Q: The target is ribosomal protein L19 from malvids: MVSLKLQKRLAASVLKCGRGKVWLDPNEINEISMANSRQNVRKLVKDGFIIRKPTKIHSRSRARRMKEAKRKGRHSGYGKRRGTREARLPTKILWMRRMRVLRSAL

The starting antibody Fv, with chains H: and L: each numbered sequentially, is: VH: QVQLQQPGAELVKPGASVKLSCKASGYTFTKRTIHWVKQRPGHGLEWIGEIYPYDGSTNYNEKIQKKATLTADKSSSTAFMQLSSLTSEDSAVYYCARGQGLGGLGVWGAGTTVTVSS VL: DILLTQSPAILSVSPGERVSFSCRASQSVDFYLHWYQQRTNGSPRLLIKYATYSVSGIPSRFSGSGSGTDFTLSINSVESEDIANYYCQQNGGDIETFGSGTKLEIK

Computed backbone of the complex, before any changes:
């Protein structure tokens, strides 16, 4: 198995991105492995062997709809509760909230 | 099959310009550099420069008087070299070749013979 | 700029002999040195890449050796079809260069 750890690290530096954004052409592994410097990696980027992957864009629509539904009291029944009562809202936190209310009565 | 197709001959007058074509097929044209190489009769090979068709960036042999301008047309998968102010010293065969990363020039065109004659 | 010097300019050998082509670089090109064959009226053909690596479709009688500044292309048993010019080329630097070439003749 030819290791491309060096080439991926150099490519991330040259492309100014994280290693997860570096694409190494899987059909050209042997050719990519021949690069041993930043200049070599720049040539491979210019020749299309190494590419900076585009940033994924994730829709927030589902998350926004869920937040609005929970504001309206939906999706909070017993069948959707997966943690213990203490994990979901610690007794210590309830006590702190009660103390704040009692202090403000003054 | 990867191929680079070049016209066989161009006859041009001194002082004129000529635009040589190199039509690529069998691969994604924008993924690899295209290099141009000059060979005068009875002489060796001389690297003129390269172009990356994806963004049009070029690299020229700076030791040689700049006579060449490299361009690429993505829609036709064709690289071009324009030679200007031609003299008899420009009579040569001009090859295009495809780069393969750091591994040299793996695919060559058949070459275009340019003859500069009054 | 990296100068590649090939010697001799002409090699003349008998069929079946071993022949070696020399290429010397003016400064180190590591192993970014490649060998080409050009028959009369033909295009160059890549024979050896990265100084020592075989190229698909090239007869096994061709081999390369060397690194840094001194490189050798060898044919272990010359055939009549090997009559050609042989060029080294470097692409380790920004500007690529070819050697002056060596012509192989058969006696």
């Amino acid at each position: 198995m030819v290791s491309l750890k060096l080439q991926k690290r150099l490519a991330a530096s040259v492309l100014k991105c994280g290693r997860g954004k570096v694409w190494l052409d899987p059909n050209e592994i042997n050719e990519i492995s021949m690069a041993n410097s930043r200049q070599n990696v720049r040539k491979l980027v210019k020749d299309g062997f190494i590419i900076r992957k585009p940033t994924k864009i994730h829709s927030r629509s589902r998350a926004r709809r869920m937040k609005e539904a929970k504001r309206k009291g939906r999706h909070s029944g017993y069948g959707k509760r997966r943690g213990t009562r203490e994990a979901r809202l610690p007794t210590k936190i309830l006590w702190m909230r009660r103390m704040r209310v009692l202090r403000s009565a003054l | 099959q990867v191929q680079l197709q070049q016209p066989g001959a161009e006859l041009v007058k001194p002082g004129a310009s000529v635009k040589l074509s190199c039509k690529a097929s069998g691969y994604t044209f924008t993924k690899r550099t295209i290099h141009w190489v000059k060979q005068r009769p009875g002489h060796g090979l001389e690297w003129i420069g390269e172009i990356y068709p994806y963004d049009g960036s070029t690299n020229y042999n700076e030791k040689i008087q700049k006579k060449a301008t490299l361009t690429a047309d993505k829609s036709s998968s064709t690289a071009f070299m324009q030679l200007s102010s031609l003299t008899s010293e420009d009579s040569a065969v001009y090859y295009c070749a495809r780069g393969q990363g750091l591994g040299g020039l793996g695919v060559w065109g058949a070459g275009t013979t340019v003859t500069v004659s009054s | 700029d990296i100068l590649l010097t090939q010697s001799p300019a002409i090699l003349s050998v008998s069929p079946g002999e071993r022949v070696s082509f020399s290429c010397r670089a003016s400064q180190s090109v590591d192993f970014y040195l490649h060998w080409y064959q050009q028959r009369t009226n033909g295009s160059p053909r890549l024979l050896i890449k990265y100084a020592t690596y075989s190229v698909s479709g090239i007869p096994s009688r061709f081999s390369g050796s060397g690194s840094g500044t001194d490189f050798t292309l060898s044919i272990n048993s010359v055939e009549s079809e090997d009559i050609a010019n042989y060029y080294c080329q470097q692409n380790g630097g920004d500007i690529e260069t070819f050697g002056s070439g060596t012509k192989l003749e058969i006696k």

A: None of these binders has been made or tested; structures and binding effects alike are predictions.

Q: Does L:Gly92Val, in CDR-L3, send predicted binding up, down or flat?

A: Up, so it is carried forward. Glycine only grazes target Gln39 and Lys43, whereas valine's backbone hydrogen-bonds to Gln39. Valine may steady the loop, though H:Thr33 and H:Gly101 lose hydrogen bonds to target Asp47, so the contacts only partly explain the gain.

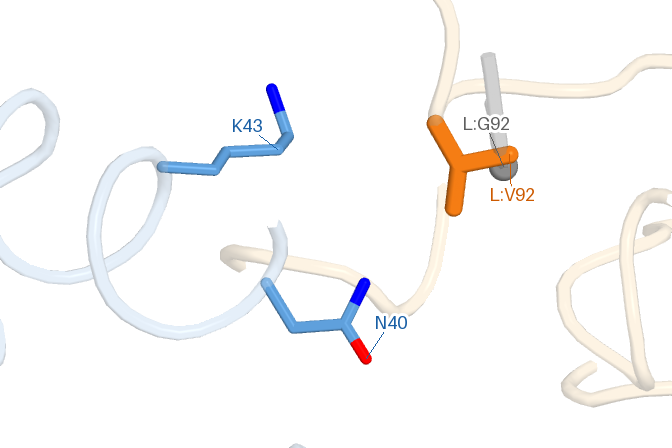
L:Gly92Val beside target Asn40 and Lys43, with old side chains gray, new ones orange and target residues blue. Only one of the repeated predictions is pictured each time, with dashes for its possible hydrogen bonds; the text goes by what most predictions agree on, which may be fewer bonds.

Q: Rank H:Gly101Tyr, in CDR-H3, against the best design so far.

A: The best design so far is predicted to bind far more strongly. Glycine lies lightly against target Lys43, Leu44, Asp47 and Phe49. Tyrosine yields no reliable pose, perhaps because its ring cannot fit there.

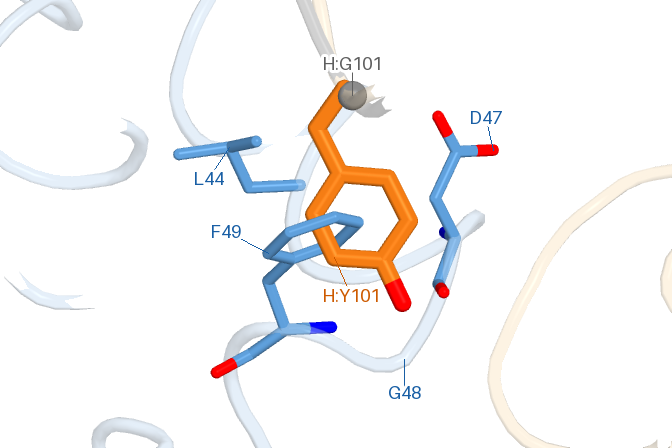
H:Gly101Tyr laid onto the earlier design's pose, with target Leu44, Asp47, Gly48 and Phe49.

Q: Is L:Tyr53Leu, in CDR-L2, better, worse or the same?

A: About the same in predicted binding, so tyrosine stays. Both residues rest against target Met34, suggesting that this hydrophobic contact needs no ring.

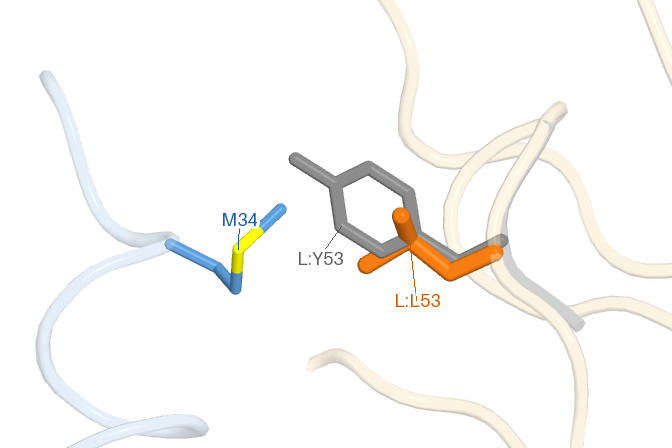
L:Tyr53Leu beside target Met34.

Q: Which way does L:Tyr50Phe, in the same loop, move binding?

A: Down, the prediction says. Phenylalanine still lies against target Glu31 and Met34 but lacks the hydroxyl that hydrogen-bonds to Glu31. That is the likely cost, although heavy-chain contacts also shift, including a lost salt bridge between H:Lys31 and target Asp25.

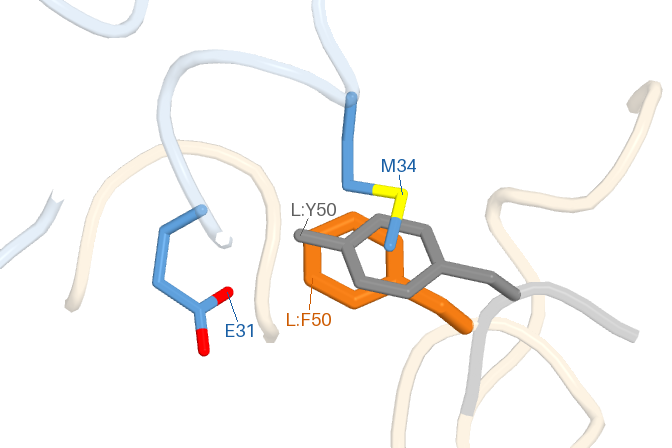
L:Tyr50Phe beside target Glu31 and Met34.

Q: Which binds more strongly, H:Gly101Thr or the best design so far?

A: The best design so far, by a wide predicted margin. Threonine cannot be placed with confidence where glycine skims target Lys43, Leu44, Asp47 and Phe49. Even a modest side chain may crowd this spot or distort the loop.

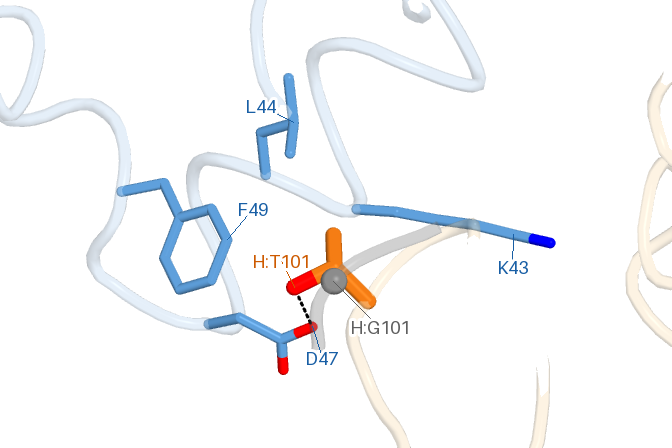
H:Gly101Thr with target Lys43, Leu44, Asp47 and Phe49.

Q: Does L:Tyr32Asp, in CDR-L1, bind better, worse or the same?

A: Far worse, as modelled, with no dependable pose. Tyrosine packs against target Met34 and Asn40 while hydrogen-bonding to Asn36, Asn40 and the Met34 backbone. Aspartate is probably too short to do both jobs, and brings a charge to a neutral patch.

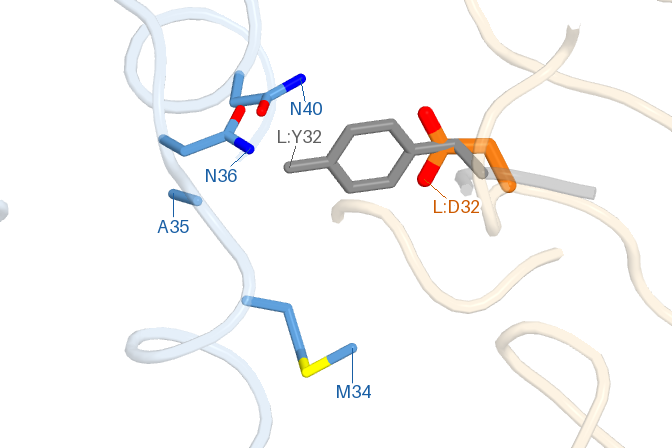
L:Tyr32Asp with target Met34, Ala35, Asn36 and Asn40.

Q: Up, down or flat for H:Arg32Asp, in CDR-H1?

A: Sharply down in the prediction. Arginine forms a salt bridge with target Glu28 and leans on Phe49. Aspartate leaves the pose uncertain, plausibly because it shortens the side chain and turns attraction to Glu28 into repulsion.

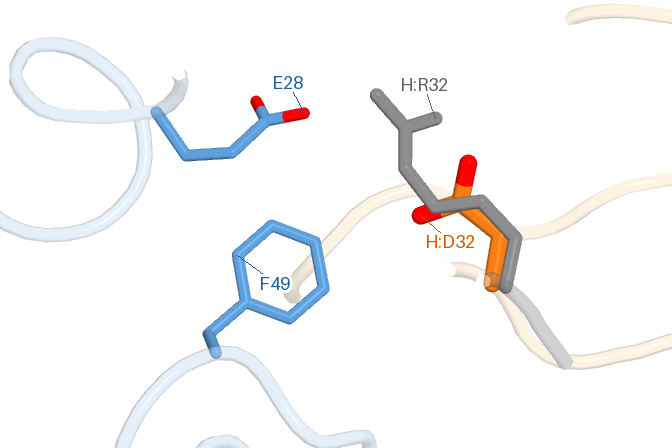
H:Arg32Asp laid onto the earlier design's pose, with target Glu28 and Phe49.

Q: How does L:Tyr32Thr rank against the best design so far?

A: It is predicted to bind more weakly. Threonine just brushes target Asn40, giving up tyrosine's packing and hydrogen bonds, and L:Asp30 loses its bond to target Asn36. New packing by L:Asn91 and L:Val92 apparently cannot compensate. Both short replacements suggest that reach matters here.

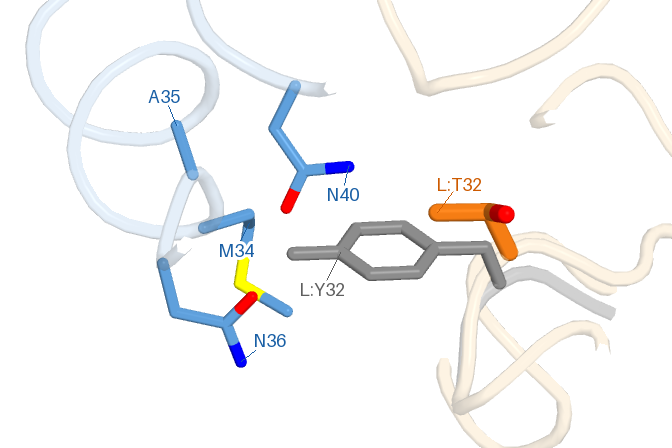
L:Tyr32Thr with target Met34, Ala35, Asn36 and Asn40.

Q: Is L:Tyr53Ile better, worse or the same?

A: Much the same by prediction, and tyrosine is again retained. Isoleucine keeps the contact with target Met34, as leucine does, so the exact hydrophobic shape seems unimportant.

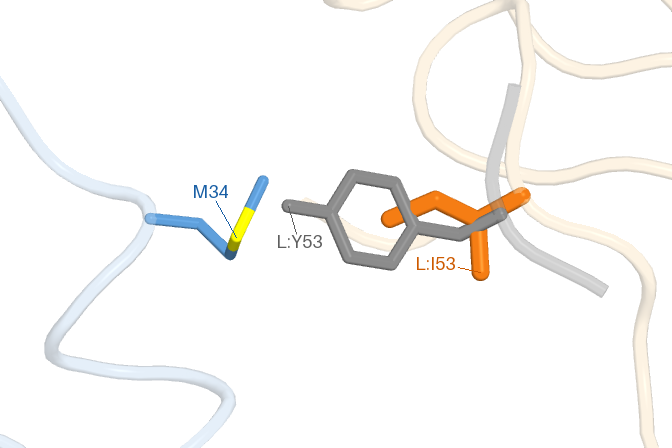
L:Tyr53Ile beside target Met34.

Q: What does L:Phe31Ile, in CDR-L1, do to binding?

A: Predicted binding goes up, and the mutation joins L:Gly92Val. Phenylalanine presses against target Met34, while isoleucine hardly reaches it. The contacts do not explain why less packing helps.

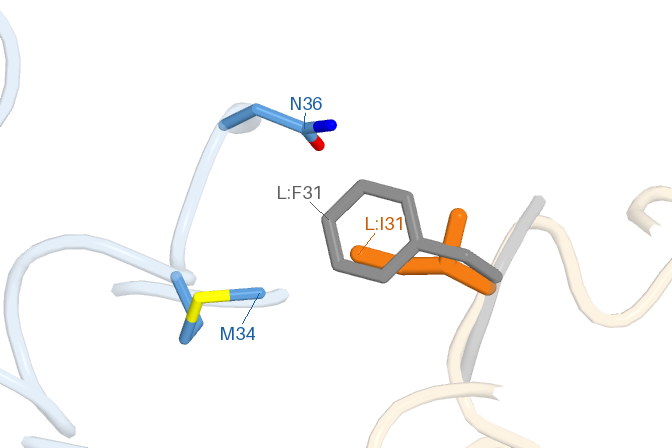
L:Phe31Ile with target Met34 and Asn36.

Q: Rank H:Tyr52Arg, in CDR-H2, against the best design so far.

A: The variant is predicted to be stronger and takes its place. Tyrosine lies against target Asp47 and Gly48; arginine instead packs on Lys46 and hydrogen-bonds to the Val45 and Lys46 backbone. H:Arg32 and H:Thr33 gain contacts, and H:Glu50 no longer sits close to the like-charged target Asp47. The benefit may come from this wider resettling.

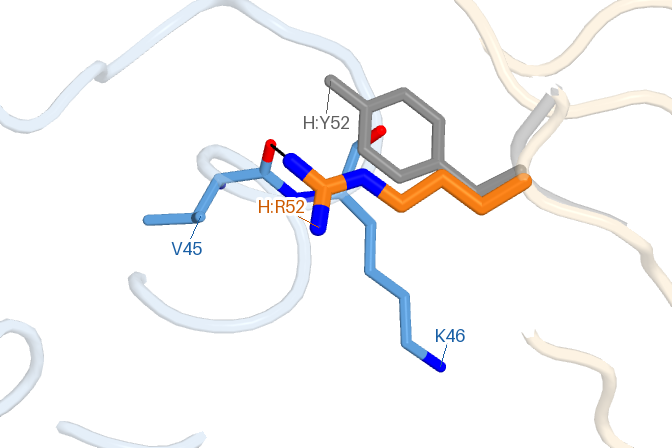
H:Tyr52Arg with target Val45 and Lys46, the old binder laid onto the new pose.

Q: Better, worse or the same with H:Gly101His?

A: Far worse in predicted binding. In the best design so far, glycine's backbone hydrogen-bonds to target Asp47. Histidine, like tyrosine and threonine, gives no trustworthy pose, suggesting that this close approach leaves little room for a side chain.

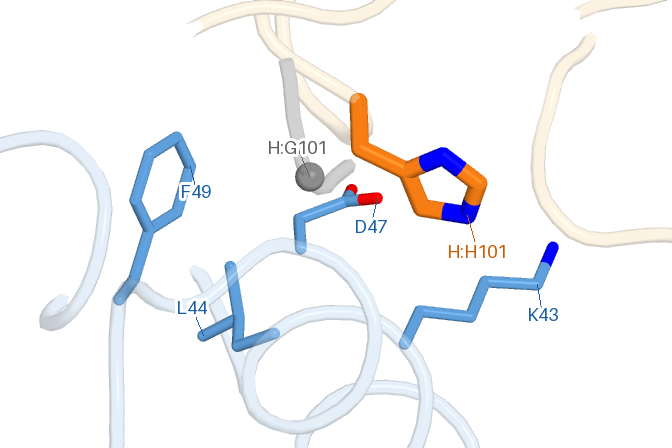
H:Gly101His with target Lys43, Leu44, Asp47 and Phe49.

Q: Does H:Arg52Val send binding up, down or flat?

A: Roughly flat, as computed, so arginine stays. Valine keeps the packing on target Lys46 without the backbone hydrogen bonds. Arginine's advantage over tyrosine therefore seems not to require those bonds or its charge; shedding the ring may matter more.

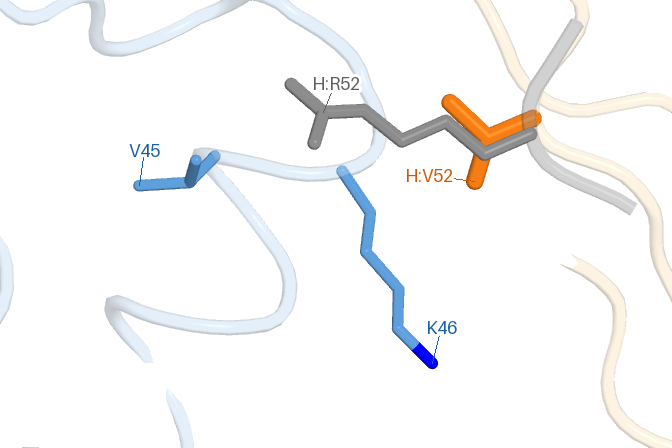
H:Arg52Val beside target Val45 and Lys46.

Q: Which is stronger, H:Gly99Tyr in CDR-H3 or the best design so far?

A: The prediction favors the best design so far. Glycine grazes target Asp47, while tyrosine finds no lasting contact. H:Thr33 and H:Gly101 lose contacts with Asp47, and H:Arg52 loses its bond to target Val45. Despite some light-chain gains, the added bulk seems to unsettle the heavy chain's fit.

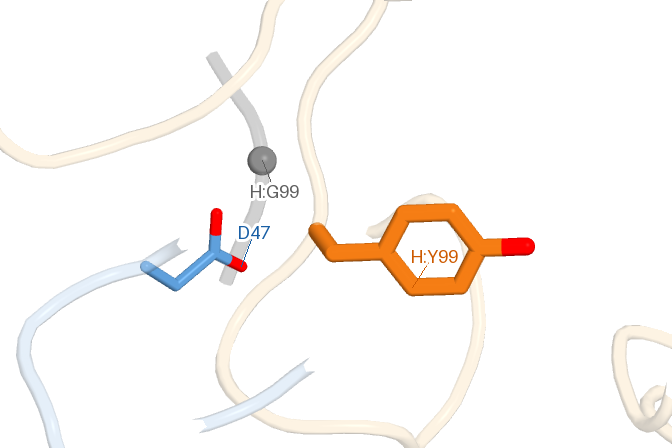
H:Gly99Tyr beside target Asp47.

Q: Is L:Gly93Ser, in CDR-L3, better, worse or the same?

A: About the same in the prediction, so glycine remains. Glycine has no consistent target contact; serine's backbone hydrogen-bonds to target Lys43, and H:Lys31 gains a salt bridge with target Asp25. Such exposed pairings may add little because they compete with water.

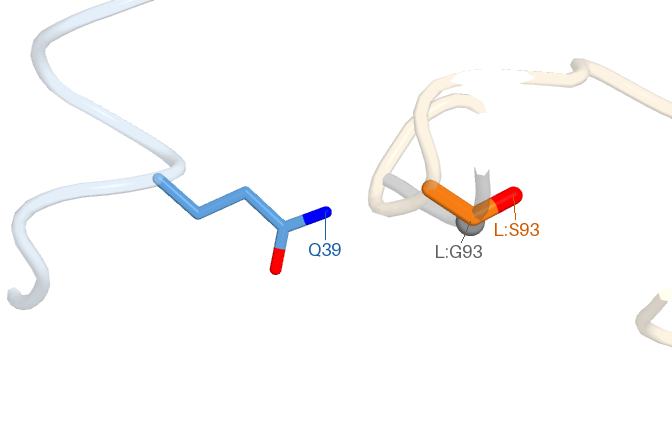
L:Gly93Ser with target Gln39.

Q: Which design is best overall?

A: The one carrying L:Gly92Val, L:Phe31Ile and H:Tyr52Arg. It is predicted to bind far better than the start, with moderate confidence in its modelled interface.

Its sequence is: VH: QVQLQQPGAELVKPGASVKLSCKASGYTFTKRTIHWVKQRPGHGLEWIGEIRPYDGSTNYNEKIQKKATLTADKSSSTAFMQLSSLTSEDSAVYYCARGQGLGGLGVWGAGTTVTVSS VL: DILLTQSPAILSVSPGERVSFSCRASQSVDIYLHWYQQRTNGSPRLLIKYATYSVSGIPSRFSGSGSGTDFTLSINSVESEDIANYYCQQNVGDIETFGSGTKLEIK

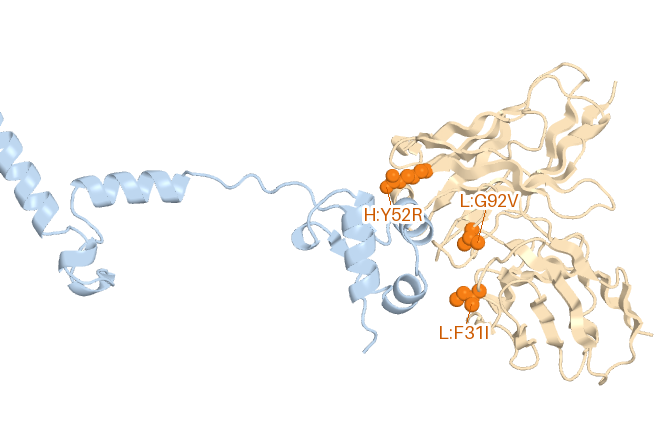
The whole final complex, with the target pale blue, the binder pale orange and side chains that differ from the start as orange spheres.

Q: What does this target want from a binder?

A: The predictions favor long side chains that combine packing with polar bonds: arginine at H:32 for target Glu28 and Phe49, tyrosine at L:32 for Met34 and Asn40, and tyrosine with its hydroxyl at L:50 for Glu31. They also favor glycine at H:101 and H:99, apparently letting CDR-H3 lie close to target Asp47.

Other modelled contacts are not probed by any mutation. H:Leu102 nestles against target Ala35, Asn40, Lys43 and Leu44, and H:Thr33 hydrogen-bonds to Asp47. Salt bridges join H:Glu50 to target Lys46, L:Lys49 to Glu31, and L:Glu96 to Lys43.

There is more freedom at L:53, where tyrosine, leucine and isoleucine all suit target Met34, and at H:52, where arginine or valine can rest on Lys46. Valine is preferred to glycine at L:92, and isoleucine to phenylalanine at L:31. The predictions argue against adding bulk at the two CDR-H3 glycines, placing an acid opposite target Glu28, shortening L:Tyr32, or removing the hydroxyl of L:Tyr50.